Engineer: Our nanobody covers an acidic surface of strands and loops, dotted with nonpolar side chains, on an Imm1 family immunity protein from Thermoactinomycetaceae.

The target is: MFQWKLNIEGKSKVIHNPSWEEVYNVLKSMDGDEVTQADLESEDLGFLMVCGGDYIEERDERAYCVEYYPKNGNETFELVNPLVDTEDEYLFITVEKVGVDHPAETCVDFKSVVQAFQHFYKTGKLDDNLIWE

The starting binder is: QVQLQESGGGLVQAGSSLRLACAATGSTSSVKAYGWYRQAPGKQRGMVAIIYGGGGTLYADSVKGRFTISRDNAKNTVYLQMNSLKPEDTATYYCHARMRVYIPFSILREDYWGQGTQVTVSS

This is the structural model for those sequences.
């Protein structure tokens, strides 16, 4: 069993040892405005972070960026959607109240965010059914 | 900056195998994904295979089950093992590296390409 911290909006709020329901509700609340960043942190593993929730009119959905920061690694890993077929497209995603242009292939849907966070919450590992770079 | 040098191309008969290699030099620790792309005369360059930093791979439908992309991190080299080659696989094969550059308010995509190596598959 992992000892998790759920950090919200740059640690403006911290939930210690959250239930999965608490994590899910925070992810669901992300709107690119009031809640724009959350991460699930373990002292031993590092943290899995999600940013955004901005509504993207071109996709008719909210978009997010998910990144894993291992505790002892020099590399970060970013969740990608390899099916995005918009070469050179960037999307504007909010991170802690600041808009940042992100390559479109790193901007994923809510289902992908939930899949990544649920797997990480349960196992402490990245979900191999998703593509990480 | 990343420099990519392909090798291993040549002329082979249908049904043969070839192994392409791509030696990467420079800022290789910043590379997020390596790929192989190919271009036949009169066609646009198309994806063949991608290997991501997290270990995942993606293949074009036309090569699934026949081609395998792999990476040797110690040698900074990416390979494309091509089995059961067909005349339709004839093309110039290019190594590709994708990087991200983090600047204020933006994450920029940078792409680097090799010079290409010719693969010709005769009947």

Analyst: Structures and binding changes here are all predicted, not measured. Numbering is sequential along each chain, not an antibody scheme. Every substitution is in the binder, and each step is compared with the template, the best design so far.

Engineer: F105, in CDR3, rests against target V98 and makes a backbone hydrogen bond with target D101. In which direction does F105Y push binding?

Analyst: Nowhere; predicted binding stays put, and so does the template. Tyrosine keeps both contacts, and its hydroxyl seems to add nothing.

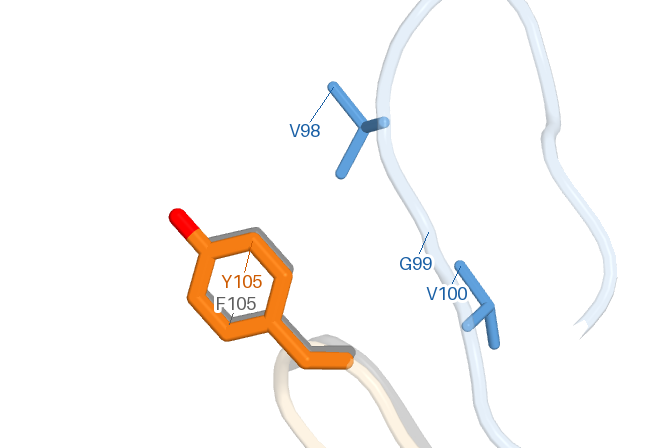
F105Y near target V98, G99 and V100, with the old side chain gray, the new one orange and the target blue. The close-ups each come from a single predicted structure, whose polar contacts are dashed; some don't hold up in repeat predictions, and the text doesn't count them.

Engineer: Y52, in CDR2, lies against target I131 and E133. Is Y52M a help, a hindrance or neither?

Analyst: A predicted hindrance, so Y52 stays. Methionine touches the same residues, and the binder even gains contacts with target T76, P82 and E133. That doesn't explain the loss; perhaps a rigid ring fits better than a flexible chain.

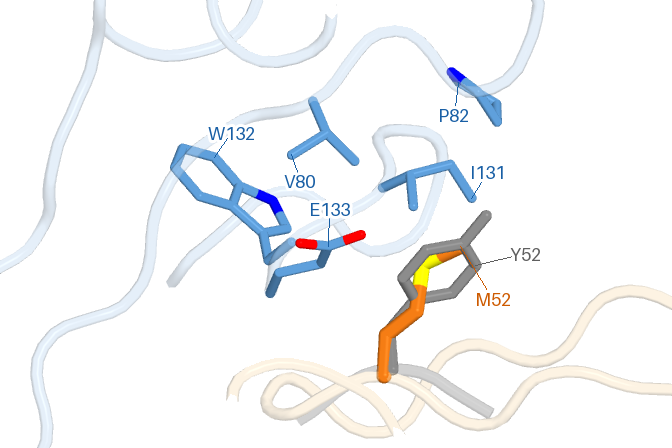
Y52M near target V80, I131 and E133.

Engineer: I107, in CDR3, bonds backbone to backbone with target D101 and nestles against H102 and P103. Would an I107L variant lose grip?

Analyst: No, its modelled grip stays the same, and the template stands. Leucine, similarly nonpolar, preserves those contacts, while binder Y102 trades target E78 for E67.

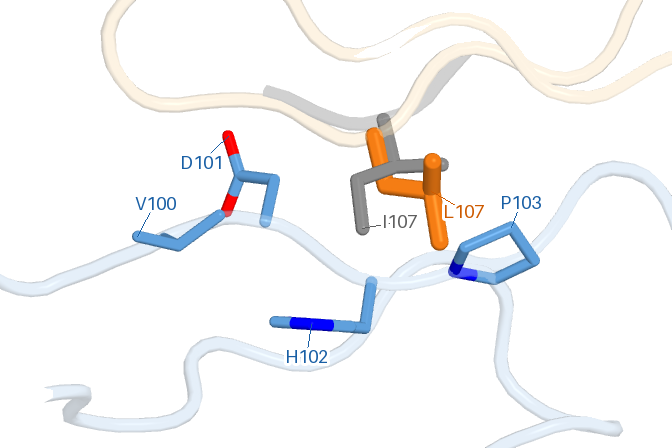
I107L beside target D101, H102 and P103.

Engineer: K32, in CDR1, forms a salt bridge with target E78, hydrogen-bonds to the T76 backbone and touches E133. Is binding lower or higher after K32L?

Analyst: Predicted to be far lower, so K32 stays. No reliable bound arrangement emerges. Leucine offers neither charge nor a side-chain hydrogen bond, probably a poor match for this acidic spot.

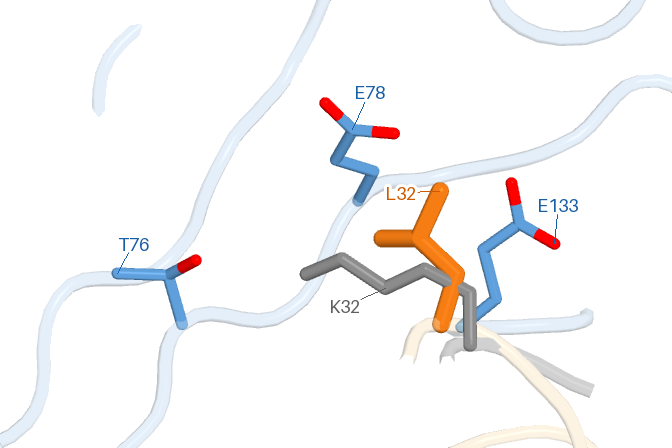
K32L near target T76, E78 and E133.

Engineer: Y102, in CDR3, hydrogen-bonds to target E78. Briefly, how does Y102T change binding?

Analyst: It leaves predicted binding as is, and the template too. Threonine makes no lasting contact, while binder R100 gives up its salt bridge to target E105 and settles against P103 and T106. The tyrosine's bond looks dispensable.

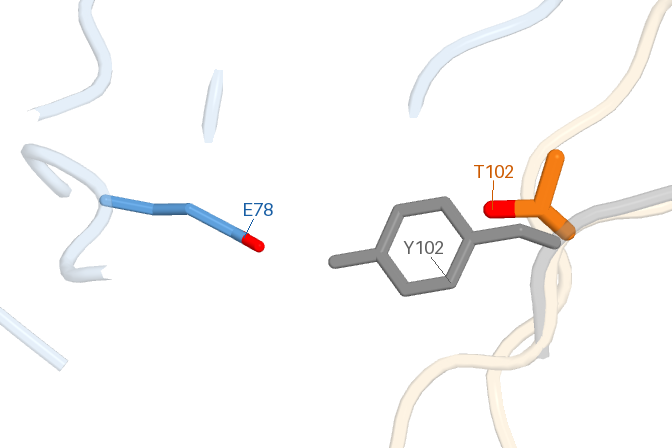
Y102T near target E78.

Engineer: Which way does Y102L, replacing that same partner of E78, push binding?

Analyst: Neither way in the prediction, so Y102 remains. Leucine also finds no stable partner, and binder R100 again swaps the target E105 bridge for P103. Polar or nonpolar, this side chain appears to matter little.

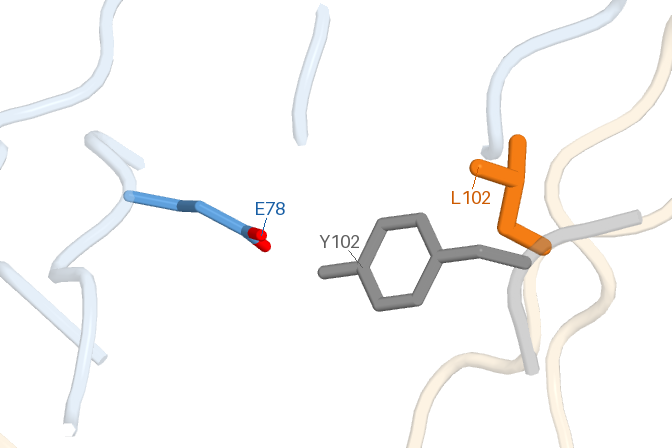
Y102L near target E78.

Engineer: D111, in CDR3, has no consistent contact with the target. What is your verdict on D111T?

Analyst: A predicted help, and it enters the template. Threonine makes no consistent contact either, and binder R100 loses its bridge to target E105, so contacts don't explain the gain. Removing a negative charge may ease repulsion from the acidic target, or alter how the loop sits.

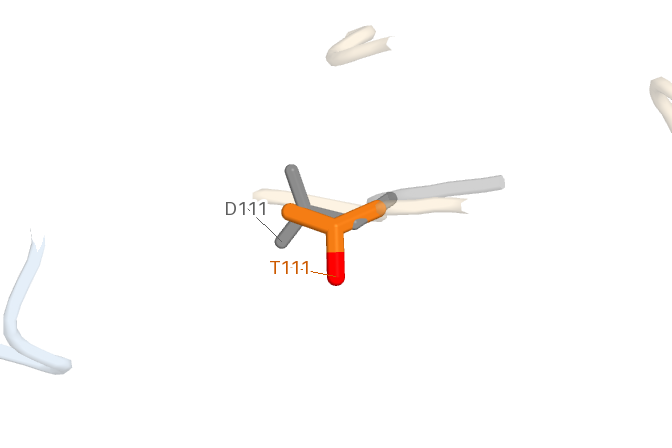
D111T, with no target residue close enough to draw.

Engineer: G55, in CDR2, holds no regular contact with the target. Would G55N loosen the grip?

Analyst: No, the expected grip is unchanged, and G55 stays. Asparagine hydrogen-bonds to the backbones of target D128 and L130, and its own backbone bonds with W132, which it also leans on. The cost of shedding water may cancel these gains.

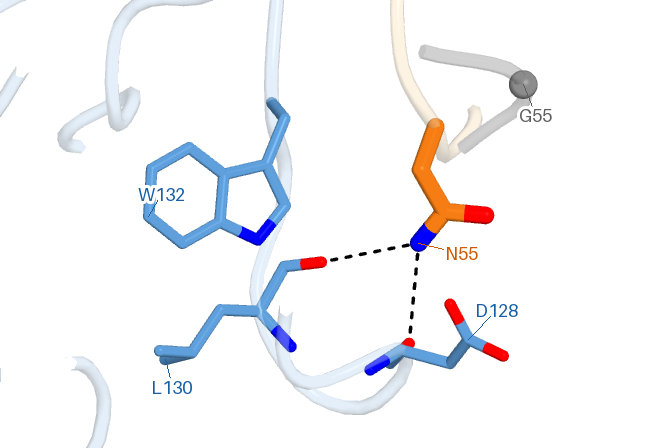
G55N near target D128, L130 and W132.

Engineer: In CDR2, T57 grazes target I131 and L58 grazes P82, while binder F105 sits on V98. Is binding lower or higher after T57N/L58W/F105L?

Analyst: Lower, as modelled, so none is kept. N57 and W58 make no sustained contact, and L105 retains the backbone bond to target D101 but leaves V98. Losing the ring may matter, though any of the three could be responsible.

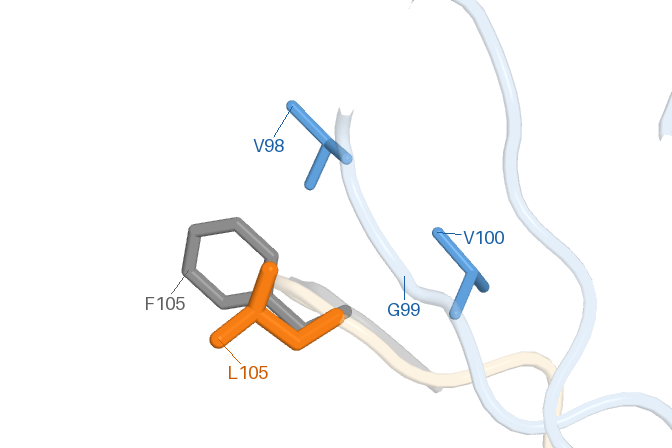
F105L near target V98, G99 and V100.

Engineer: In this template, Y52 touches target V80, I131 and E133. R100, in CDR3, forms salt bridges with target E78 and E133 and rests on P103. Binder F105 still meets V98 and D101. How does Y52A/R100G/F105L change binding?

Analyst: It severely erodes predicted binding and is dropped. The complex has no dependable modelled arrangement. Stripping two rings and a positive charge probably removes too much packing and attraction, but the blame can't be divided.

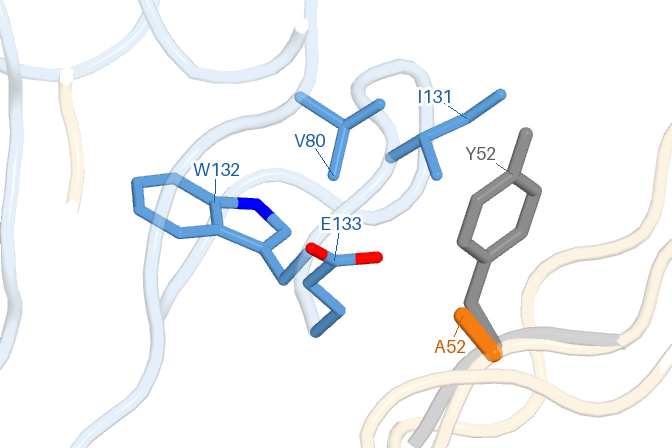
Y52A near target V80, I131 and E133, with the variant overlaid on the earlier design's pose.

Engineer: R98, in CDR3, forms salt bridges with target E105 and E133. Binder T57 skims I131, and F105 lies on V98. In which direction does T57S/R98T/F105W push binding?

Analyst: Downward, by prediction, so the template holds. S57 and W105 keep their predecessors' contacts, but T98 reaches nothing consistently, and binder R100 shifts its bridge from target E78 to E105. The missing arginine is the likeliest cause, though it isn't tested alone.

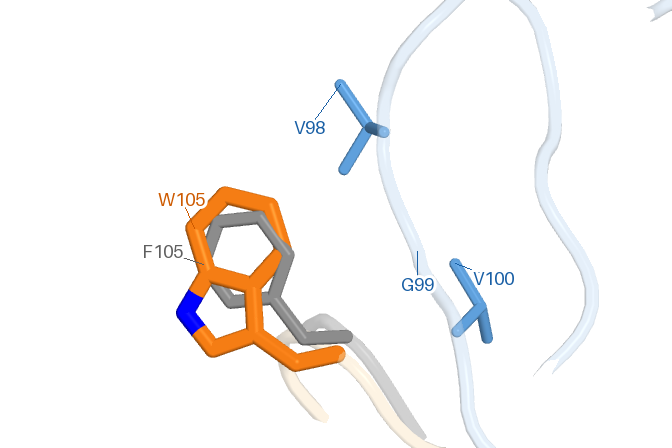
F105W near target V98, G99 and V100.

Engineer: Binder R100 pairs with target E78 and E133, F105 touches V98, and I107 touches H102 and P103. Is R100Y/F105Y/I107T a help, a hindrance or neither?

Analyst: Neither, really, in the model; it isn't carried forward. Y100 hydrogen-bonds to target E105 and E133 and lies against P103 and T106, perhaps making up for the lost charge. Y105 keeps target V98, T107 keeps P103 but not H102, and both backbones still bond to D101.

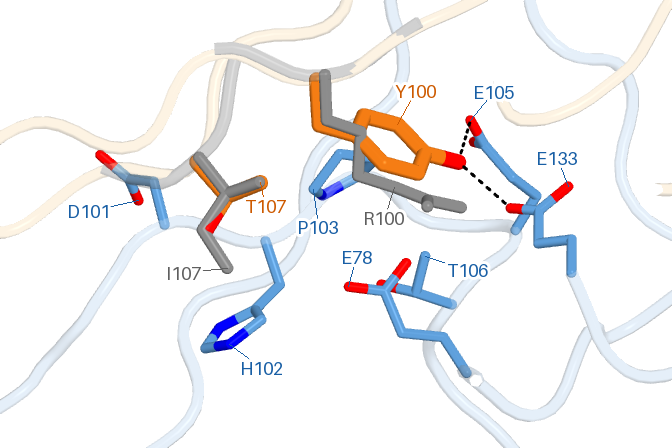
R100Y and I107T among target E78, P103, E105, T106 and E133.

Engineer: Would I107N, replacing the isoleucine against target H102 and P103, cost any grip?

Analyst: Yes, the predicted grip loosens, so it is set aside. Asparagine keeps target D101 and H102 but loses P103, and binder K32 loses its bridge to E78. Isoleucine, leucine and threonine all reach that proline, suggesting the position needs some nonpolar surface.

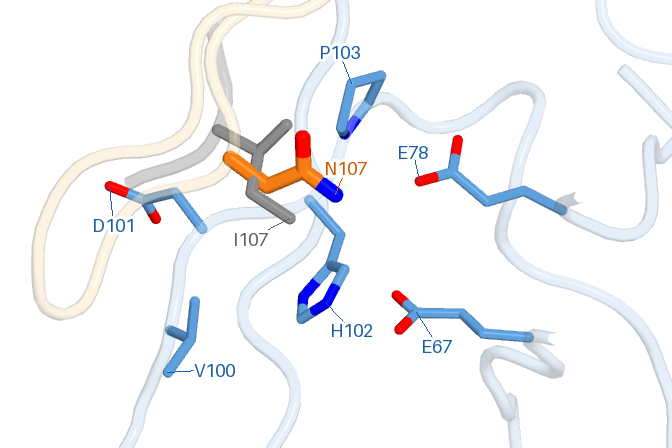
I107N beside target D101, H102 and P103.

Engineer: G53, in CDR2, only brushes target F77, W132 and E133. S106, in CDR3, brushes target V100 and D101, and binder I107 lies against H102 and P103. Is binding lower or higher after G53R/S106T/I107V?

Analyst: Higher in the prediction, and all three join the template. R53 hydrogen-bonds to the target T76 backbone and lies along F77 and E133. T106 remains peripheral, V107 keeps isoleucine's contacts, and binder R109 gains target P103. Arginine plausibly contributes by filling space and bringing positive charge to an acidic surface, but no variant isolates it.

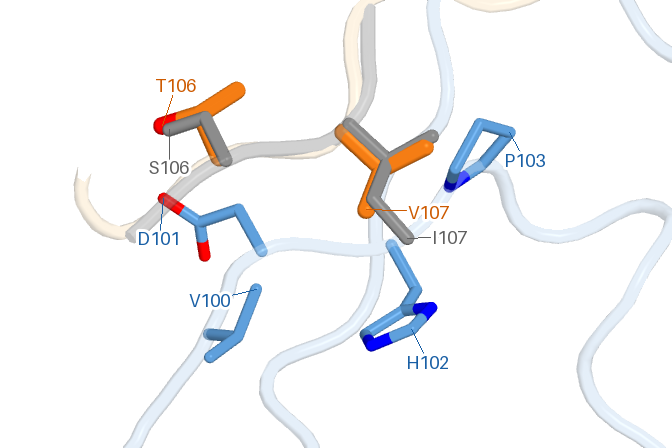
I107V and S106T beside target V100, D101, H102 and P103.

Engineer: G54, in CDR2, makes a backbone hydrogen bond with target W132. What does G54S do to binding?

Analyst: It erodes predicted binding, so G54 stays. Serine keeps that bond and adds hydrogen bonding and packing with W132, so contacts don't account for the loss. The loop may need a backbone shape that glycine adopts more easily.

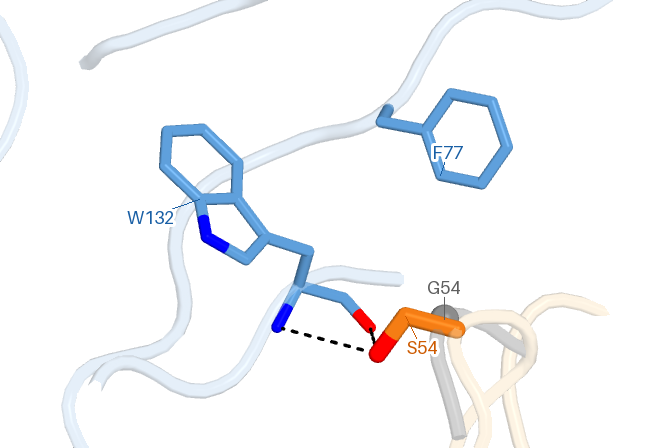
G54S near target F77 and W132.

Engineer: Which design comes out best overall?

Analyst: The one carrying G53R/S106T/I107V/D111T. It is predicted to bind far better than the start, with a confidently modelled interface.

Its sequence is: QVQLQESGGGLVQAGSSLRLACAATGSTSSVKAYGWYRQAPGKQRGMVAIIYRGGGTLYADSVKGRFTISRDNAKNTVYLQMNSLKPEDTATYYCHARMRVYIPFTVLRETYWGQGTQVTVSS

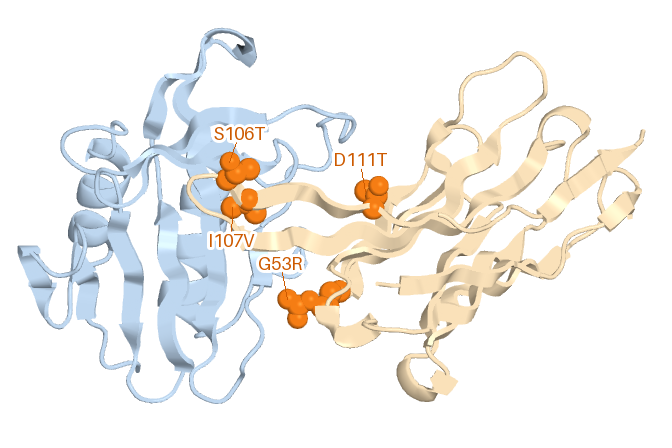
The final complex, with the target pale blue, the binder pale orange and side chains that differ from the start as orange spheres.

Engineer: So what does this target want from a binder?

Analyst: The predictions favor positive, hydrogen-bonding side chains facing its acidic surface. Binder K32 and R53 reach the target T76 backbone and E133, R98 and R109 pair with E105, and R98 and R100 with E133. R100 also bridges to E78, though tyrosine is tolerated there in one combination.

They also favor backbone bonds from binder 105 and 107 to target D101, and from G54 to W132. For packing, they favor tyrosine at binder 52 against target V80 and I131, an aromatic ring at 105 on V98, and a compact, at least partly nonpolar side chain at 107 on P103. Binder positions 55 and 102 tolerate the changes tried, and 111 does better with threonine than aspartate.

They argue against leucine at binder 32, methionine at 52, serine at 54, asparagine at 107 and, less certainly, losing R98. Extra contacts alone are no assurance of better predicted binding.